The target is a DNA-binding protein from Bacillus.

Target sequence: MMKVLLREDIANRWAVSVERIQELVARDPIFPKPYMILLSEENLYLETDIIAYEMLHVELTRVYIRGRNLRSFL

Starting antibody Fv, numbered sequentially along each chain: VH: QVQLVQSGAEVKKPGASVKVSCKASGYNVTGSAINWMRQAPGQGLEWMGWIIFLSGLTKYADKFQGRVTFTLDTSISTAYMELSRLRSDDTAVYYCARELPNIRYLDYWGQGTLVTVSS VL: DVVMTQSPLSLPVTLGQPASISCRSSQSVVNKDGINYLHWYLQKPGQSPQLLIYKASNRASGVPDRFSGSGSGTDFTLKISRVEAEDVGVYYCMQGLHSPPTFGQGTKLEIK

Here is the predicted structure of the unmutated complex.
């Protein structure tokens, strides 16, 4: 089954606020493109694209340390 | 031919729940969303949220969060809206409507389902 | 929530005459891509809404060319060049950019 994530799902996954995800999307040109956009201005992401992004950012590959590193990264 | 066919009218008492179905036909539903709206008698339209066929992911309008649940039966291309703890001001016609990806508008609507909540 | 304000709320029109409906949003509904996410629906008596105009100015499939939409940002207009009896109903604008999506209060078009 293909898993689809909201911005809030990504925020929860990385233990950051949705506002921080929005800032990252604006700042990083290689952040995944939305798979689809629907009413209520929802960007929907494939989990596989998020995993690929995590593989490019070593600070996201350590769950416990990820939250601390991600806070400085974001 | 794209068609959204909804279940029939319901009469409920306050405190009950109602479940409305919306069967989609005439297109490949996989990449689409079903949005739900309602229209109280003599009033305008109010958006309730959406569900996507691909994964069952939902978005609910804040007003309905905690009272509404969207589900799917993908084997029959059908979406469901369940509204719980009904009250008299939930009396309305409930509509489903199709949203294709990236368009942000509703192109085909179901015929509507009247839900009457009365003591 | 983005408030969508329509005028007039009641629009009696003589057959064959033009009609114009205004929709104003409390916030801009133009996205960074230059697209206005403002749509028009017609709800004929006893029917569900049907799409007339999407993205400010595009007619939906099967919609006659006497219907046209215009405007940008916060101010939008739906025009009917020559009203026919089948045009009777309630017209709604809807914005699809901001959360939650919101509808105008409706304009009831009647033949006088």
């Amino acid at each position: 089954m293909m898993k689809v994530l909201l911005r809030e799902d990504i925020a929860n996954r990385w233990a950051v606020s949705v506002e921080r995800i929005q800032e990252l999307v604006a700042r990083d040109p290689i952040f995944p493109k939305p798979y689809m956009i629907l009413l209520s201005e929802e960007n929907l992401y494939l989990e596989t694209d998020i995993i690929a992004y995590e593989m490019l950012h070593v600070e996201l590959t350590r769950v416990y340390i990820r939250g601390r590193n991600l806070r400085s990264f974001l | 031919q794209v068609q959204l066919v909804q279940s029939g009218a319901e009469v409920k008492k306050p405190g009950a729940s109602v479940k409305v179905s919306c069967k989609a036909s005439g297109y490949n539903v996989t990449g689409s969303a079903i949005n739900w709206m309602r229209q109280a008698p003599g009033q305008g339209l109010e958006w309730m949220g959406w569900i996507i066929f691909l994964s069952g992911l939902t978005k609910y309008a804040d007003k309905f969060q905690g009272r509404v649940t969207f589900t799917l039966d993908t084997s029959i291309s059908t979406a469901y809206m369940e509204l719980s703890r009904l009250r008299s001001d939930d009396t309305a016609v409930y509509y489903c409507a199709r949203e294709l990806p990236n368009i942000r508008y509703l192109d085909y609507w179901g015929q509507g389902t009247l839900v009457t909540v009365s003591s | 929530d983005v408030v969508m304000t329509q005028s007039p709320l009641s629009l009696p029109v003589t057959l064959g005459q033009p009609a114009s409906i205004s929709c104003r949003s409390s916030q801009s509904v133009v996205n960074k891509d230059g697209i206005n996410y403002l749509h028009w629906y017609l709800q004929k008596p006893g029917q569900s809404p049907q799409l007339l105009i999407y993205k400010a100015s595009n007619r939906a499939s099967g919609v006659p060319d006497r219907f046209s939409g215009s405007g940008s940002g916060t101010d939008f207009t739906l025009k009917i060049s020559r009203v026919e009896a089948e045009d009777v109903g309630v017209y709604y604008c809807m914005q699809g950019l901001h959360s939650p999506p919101t509808f105008g209060q409706g304009t009831k078009l009647e033949i006088k």

Every structure and binding outcome here comes from prediction rather than measurement.

## Variant 1: Heavy-chain CDR3

If heavy-chain P101L+N102G were made, binding would probably be severely compromised. In the parent sequence, the best design so far, Pro101 rests against target Met36 and Asn102 hydrogen-bonds to the backbone of target Ile37. The variant cannot be placed reliably on the target. Losing proline and adding glycine may loosen the loop, but their effects cannot be separated.

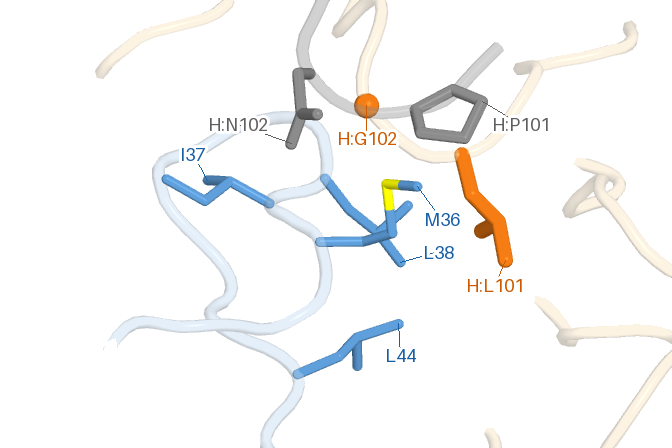
Heavy-chain P101L+N102G, with old side chains gray, new ones orange, and target Met36, Ile37, Leu38 and Leu44 blue. These views use one predicted model apiece and draw its polar contacts as dashes; a bond that most other predictions lack is treated as absent in the text.

## Variant 2: Both CDR3 loops

For heavy-chain L100K + light-chain P101G, predicted binding is lower. Lys100, like the leucine, only grazes target Leu38. Light-chain Gly101 trades proline's packing against target Leu39 and Ser40 for a backbone hydrogen bond to Ser40. New contacts elsewhere apparently fail to compensate, although either mutation could be responsible.

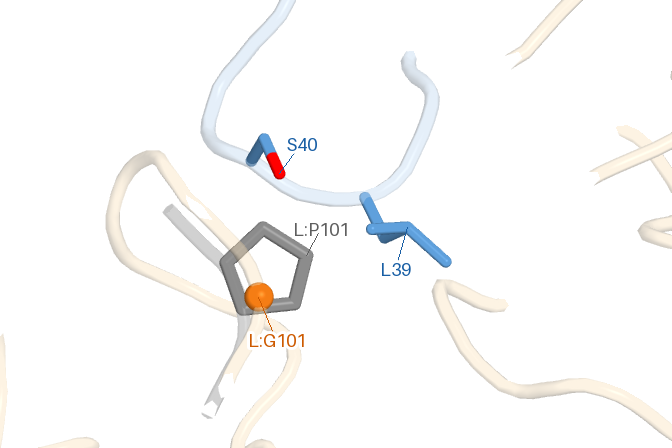
Light-chain P101G with target Leu39 and Ser40.

## Variant 3: Heavy-chain CDR2, light-chain CDR1

The binder with heavy-chain L54N + light-chain I35T is a weaker predicted hit than the parent sequence. Leu54 touches target Met2, Val4 and Tyr35, whereas Asn54 meets only Met1 in a shifted pose. Light-chain position 35 makes no stable contact either way, so lost hydrophobic packing is a plausible but unproven cause.

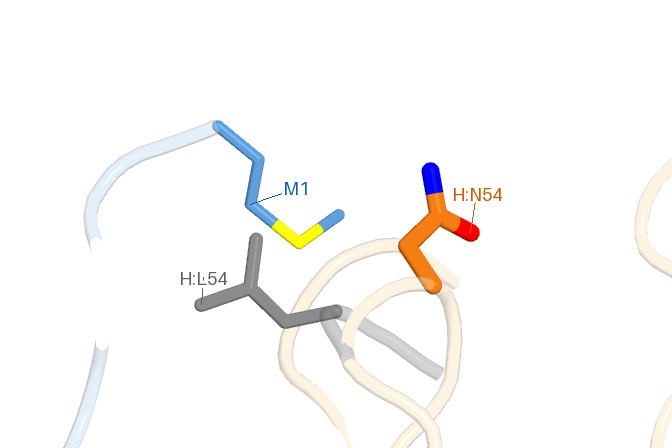
Heavy-chain L54N with target Met1, the old binder superimposed on the new pose.

## Variant 4: Heavy-chain CDR3

The expected consequence of heavy-chain E99L+L100M is weakened binding. Leu99 still lies against target Leu38 and Leu39 but cannot reproduce glutamate's hydrogen bond to the Leu39 backbone. Met100 loses a marginal contact with target Leu38. An unsatisfied backbone group may contribute to the decline.

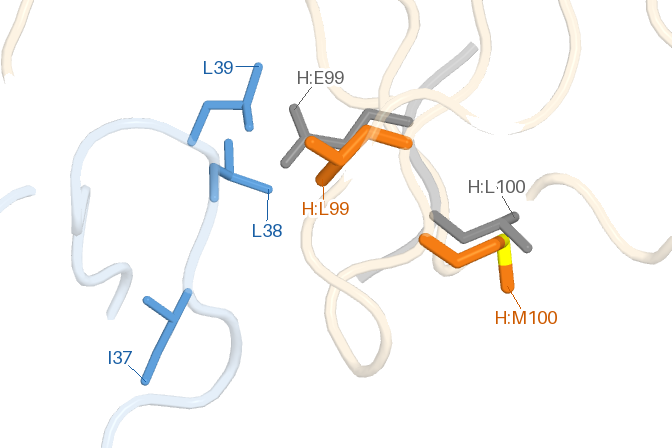
Heavy-chain E99L+L100M with target Ile37, Leu38 and Leu39.

## Variant 5: Heavy-chain CDR1 and CDR2

If heavy-chain G31R+L57K were made, binding would probably improve. Gly31 merely brushes target Met36, while Arg31 lies against target Tyr35 and hydrogen-bonds to its backbone and side chain. Lys57 gives up target Val4, keeps Leu6 and forms a salt bridge with Asp9. Both long side chains offer a nonpolar stem and a charged tip, and both are carried forward.

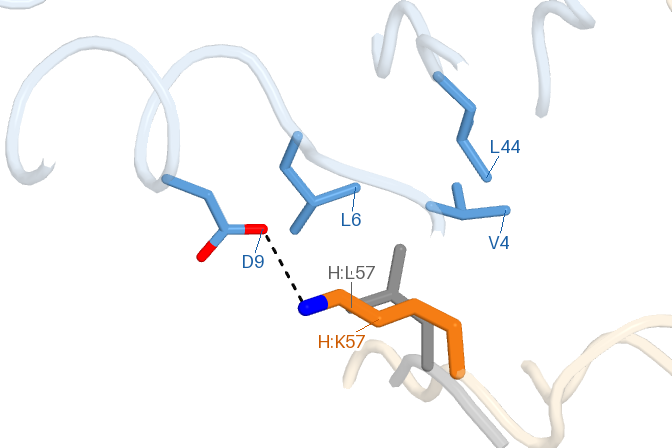
Heavy-chain L57K with target Val4, Leu6, Asp9 and Leu44.

## Variant 6: Heavy-chain CDR3

For heavy-chain R104P, computed binding is higher. Arg104 only skims target Ile37 through Leu39, and Pro104 just Leu39, so the benefit is probably indirect, perhaps through a stiffer loop. Some contacts around target Leu39 and Ser40 disappear, but light-chain Gly96 now pairs with the Ser40 backbone, light-chain Leu97 meets target Glu41, and heavy-chain Trp50 reaches target Leu6. The mutation is kept.

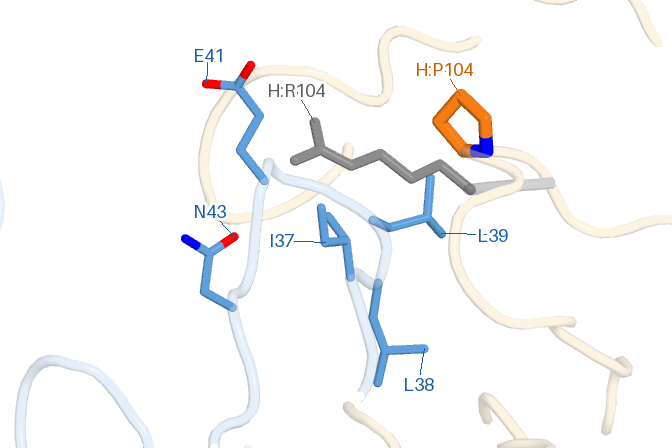
Heavy-chain R104P with target Ile37, Leu38, Leu39, Glu41 and Asn43.

## Variant 7: Heavy-chain CDR2 and CDR3

The binder with heavy-chain W50I+N102M is a far weaker predicted hit than the parent sequence. Trp50 spans target Leu6, Leu38, Glu42 and Leu44, while the smaller isoleucine scarcely reaches Leu38. Met102 preserves backbone pairing with target Ile37 but trades a side-chain hydrogen bond for packing. Losing the broad indole ring is the likelier cause, though it is not isolated.

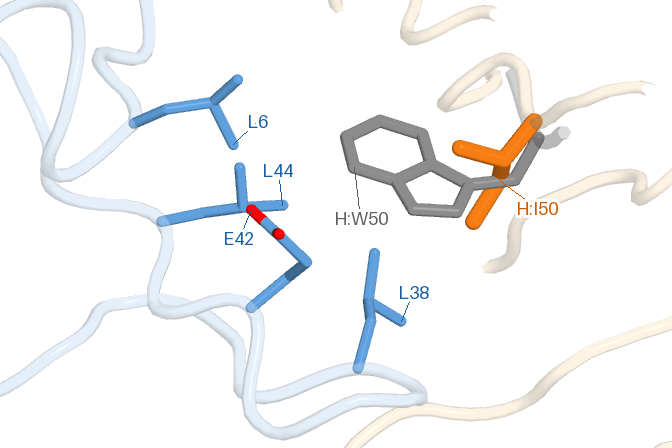
Heavy-chain W50I with target Leu6, Leu38, Glu42 and Leu44.

## Variant 8: Both CDR3 loops

The expected consequence of heavy-chain E99S + light-chain S99R is preserved binding. Heavy-chain Ser99 loses glutamate's hold on target Leu38 and Leu39. Light-chain Arg99 replaces a faint contact at target Ser40 with salt bridges to Glu8 and Glu42, though it approaches the like-charged target Arg7. Gain and loss may cancel, and the parent sequence stands.

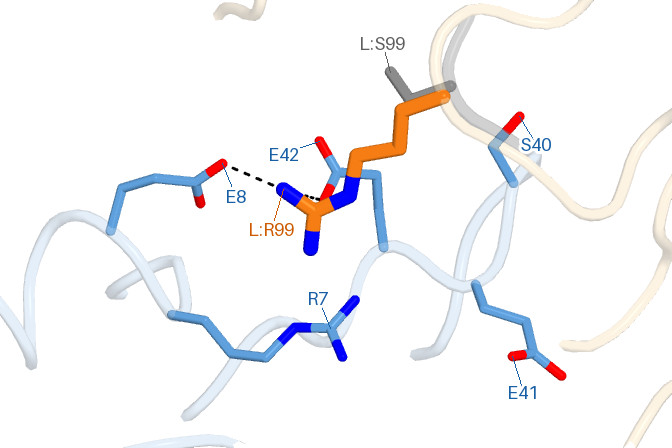
Light-chain S99R with target Arg7, Glu8, Ser40, Glu41 and Glu42.

## Variant 9: Heavy-chain CDR2

If heavy-chain S55A were made, binding would probably be little changed. Ser55 grazes target Met1, Met2 and Val4, and alanine settles against Val4. The hydroxyl seems dispensable here, but the mutation is not adopted.

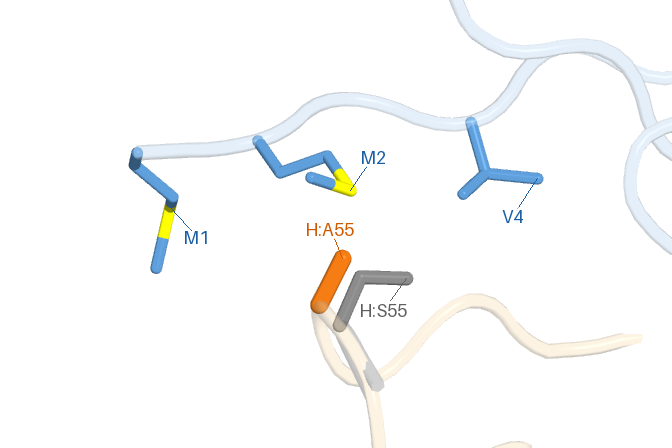
Heavy-chain S55A with target Met1, Met2 and Val4.

## Variant 10: Heavy-chain CDR2

For heavy-chain I52V, modelled binding is steady. The shorter valine keeps target Met36 but loses Val4 and Leu44. Heavy-chain Ser55 takes up contact with target Val4, which may compensate. The parent sequence is unchanged.

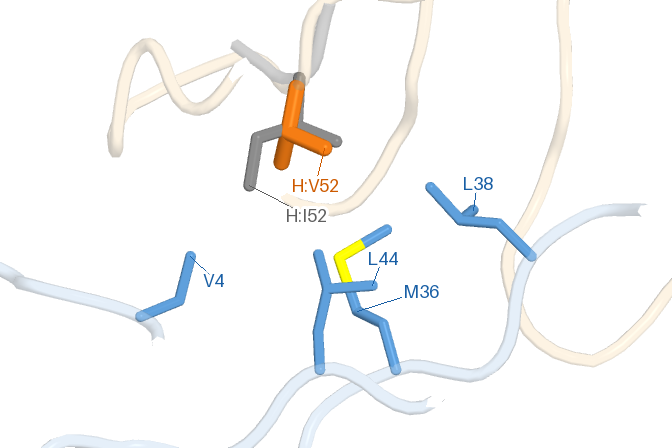
Heavy-chain I52V with target Val4, Met36, Leu38 and Leu44.

## Variant 11: Heavy-chain CDR2, light-chain CDR3

The binder with heavy-chain I52V + light-chain S99R is a stronger predicted hit than the parent sequence. Val52 again retains only target Met36. Arg99 bridges target Glu8 and Glu42, this time with heavy-chain Glu99 intact, and heavy-chain Lys59 also pairs with Glu8. Since I52V alone is neutral, the arginine probably drives the gain, possibly helped by the valine. Both mutations are carried forward.

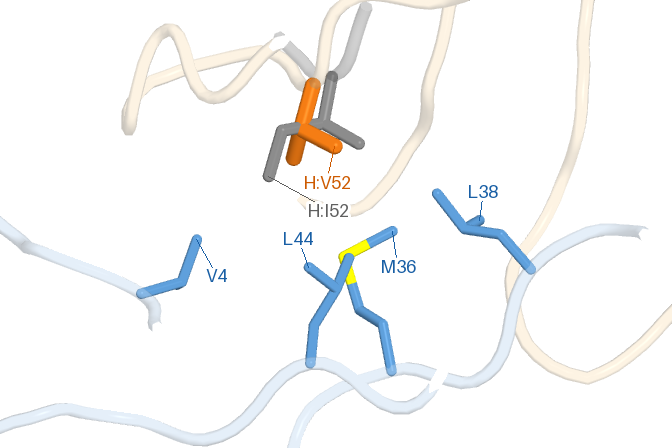
Heavy-chain I52V with target Val4, Met36, Leu38 and Leu44.

## Variant 12: Heavy-chain CDR2 and CDR3

The expected consequence of heavy-chain S55A+P101E is weakened binding. The positions keep their respective contacts with target Val4 and Met36, but heavy-chain Asn102 loses its side-chain hydrogen bond to target Ile37. Proline may hold that neighbor in place, although S55A is untested alone in this parent sequence.

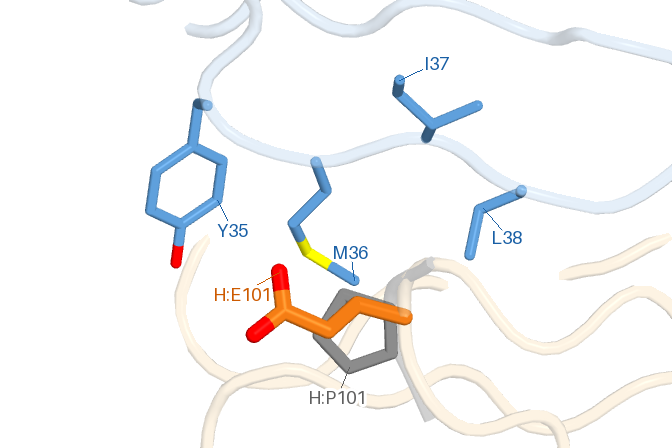
Heavy-chain P101E with target Tyr35, Met36, Ile37 and Leu38.

## Variant 13: Heavy-chain CDR1

If heavy-chain R31N were made, binding would probably be compromised. Asparagine hydrogen-bonds to target Tyr35 but lacks arginine's packing and its bond to that residue's backbone. Heavy-chain Lys59 also loses its salt bridge with target Glu42. Polarity without reach appears insufficient at position 31.

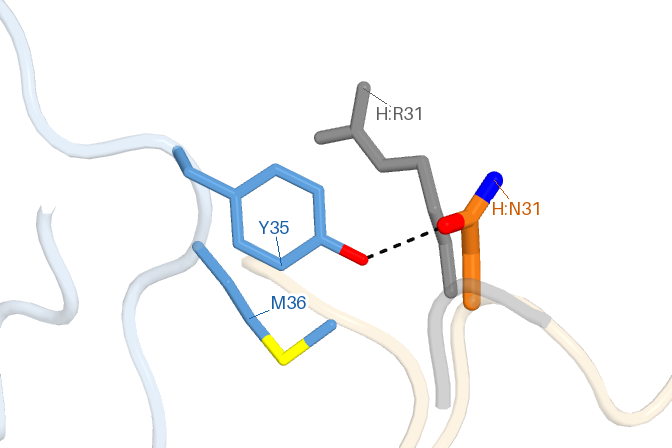
Heavy-chain R31N with target Tyr35 and Met36.

## Variant 14: Heavy-chain CDR2

For heavy-chain L54N, predicted binding is steady. Asparagine keeps leucine's contact with target Met2 and adds hydrogen bonds to the Met2 backbone and Tyr35, perhaps just repaying the cost of shedding water. The decline in variant 3 may therefore reflect its different parent sequence or its accompanying mutation. Leu54 stays.

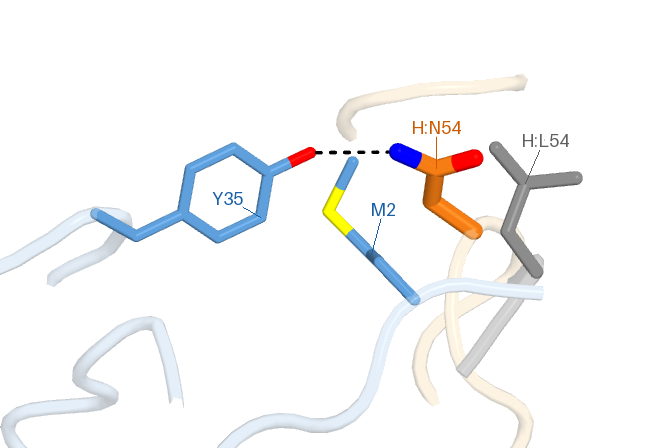
Heavy-chain L54N with target Met2 and Tyr35.

## Variant 15: Heavy-chain CDR1

The binder with heavy-chain R31G is a weaker predicted hit than the parent sequence. Glycine surrenders the packing and hydrogen bond at target Tyr35, leaving a glancing contact with Met36. This reversion isolates part of variant 5 and supports a contribution from Arg31 itself.

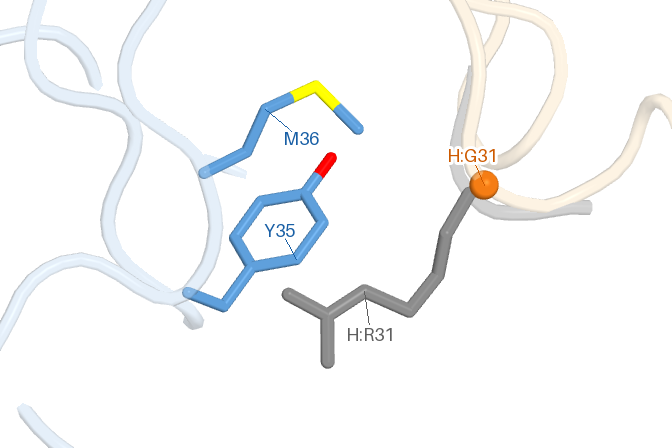
Heavy-chain R31G with target Tyr35 and Met36.

## Variant 16: Heavy-chain CDR2

The expected consequence of heavy-chain V52Q is weakened binding. Glutamine still touches target Met36, but heavy-chain Arg31 loses packing with target Tyr35, as does light-chain Arg99 with target Ser40 and Glu42. A longer, polar side chain may fit this hydrophobic patch poorly and displace the binder.

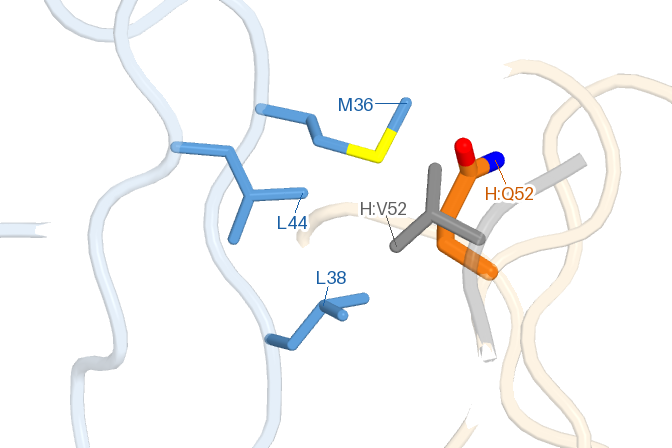
Heavy-chain V52Q with target Met36, Leu38 and Leu44.

## Variant 17: Heavy-chain CDR2, light-chain CDR1

If heavy-chain S55A + light-chain K32S were made, binding would probably be compromised. Ala55 sits more loosely against target Val4 than serine does, and light-chain position 32 has no stable contact before or after. These small changes do not clearly explain the result.

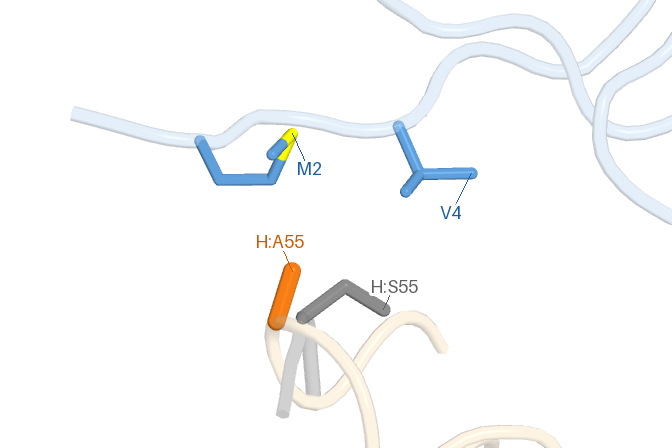
Heavy-chain S55A with target Met2 and Val4.

## Variant 18: Light-chain CDR1

For light-chain D33Y+Y37S, computed binding is steady. Position 33 has no lasting contact either way, and Ser37 loses only tyrosine's slight touch on target Glu41. Both positions appear peripheral, and neither mutation is kept.

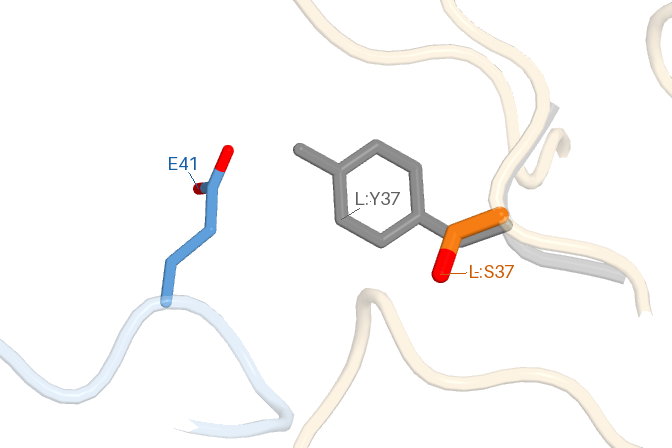
Light-chain Y37S with target Glu41.

## The resulting design

Variant 11 is the best overall, with predicted binding far better than that of the starting design. It carries heavy-chain G31R+I52V+L57K+R104P and light-chain S99R.

Final sequence: VH: QVQLVQSGAEVKKPGASVKVSCKASGYNVTRSAINWMRQAPGQGLEWMGWIVFLSGKTKYADKFQGRVTFTLDTSISTAYMELSRLRSDDTAVYYCARELPNIPYLDYWGQGTLVTVSS VL: DVVMTQSPLSLPVTLGQPASISCRSSQSVVNKDGINYLHWYLQKPGQSPQLLIYKASNRASGVPDRFSGSGSGTDFTLKISRVEAEDVGVYYCMQGLHRPPTFGQGTKLEIK

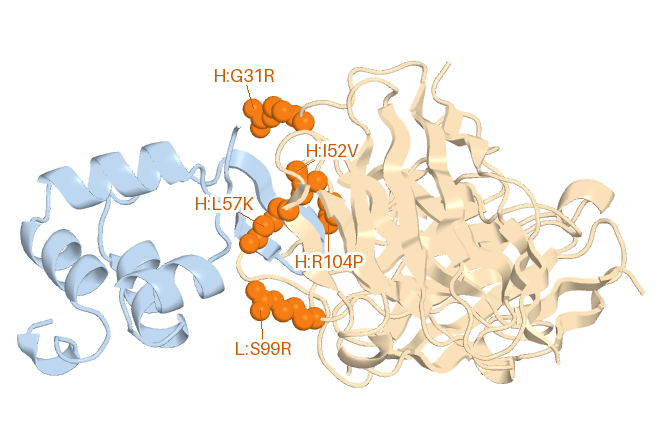
The final complex, with the target pale blue, the binder pale orange and side chains that differ from the start as orange spheres.

The predictions favor a binder that covers the target's hydrophobic strand around Met36 to Leu39 while satisfying its backbone. In the heavy chain, this means a broad aromatic at 50, a branched nonpolar residue at 52, hydrogen-bonding Glu99 and Asn102, and prolines at 101 and 104, which probably shape the loop. Light-chain Pro101 helps cover target Leu39.

Around this core, they favor long, positively charged side chains: heavy-chain Arg31 at target Tyr35, heavy-chain Lys57 at target Asp9, and heavy-chain Lys59 with light-chain Arg99 at target Glu8 and Glu42. Heavy-chain position 54 and light-chain positions 33 and 37 appear more tolerant.

The predictions disfavor shortening heavy-chain Arg31 or placing glutamine at heavy-chain position 52. On the less certain evidence of paired mutations, they also disfavor shrinking heavy-chain Trp50, removing the hydrogen bonds of heavy-chain Glu99 or Asn102, and replacing Pro101 in either chain.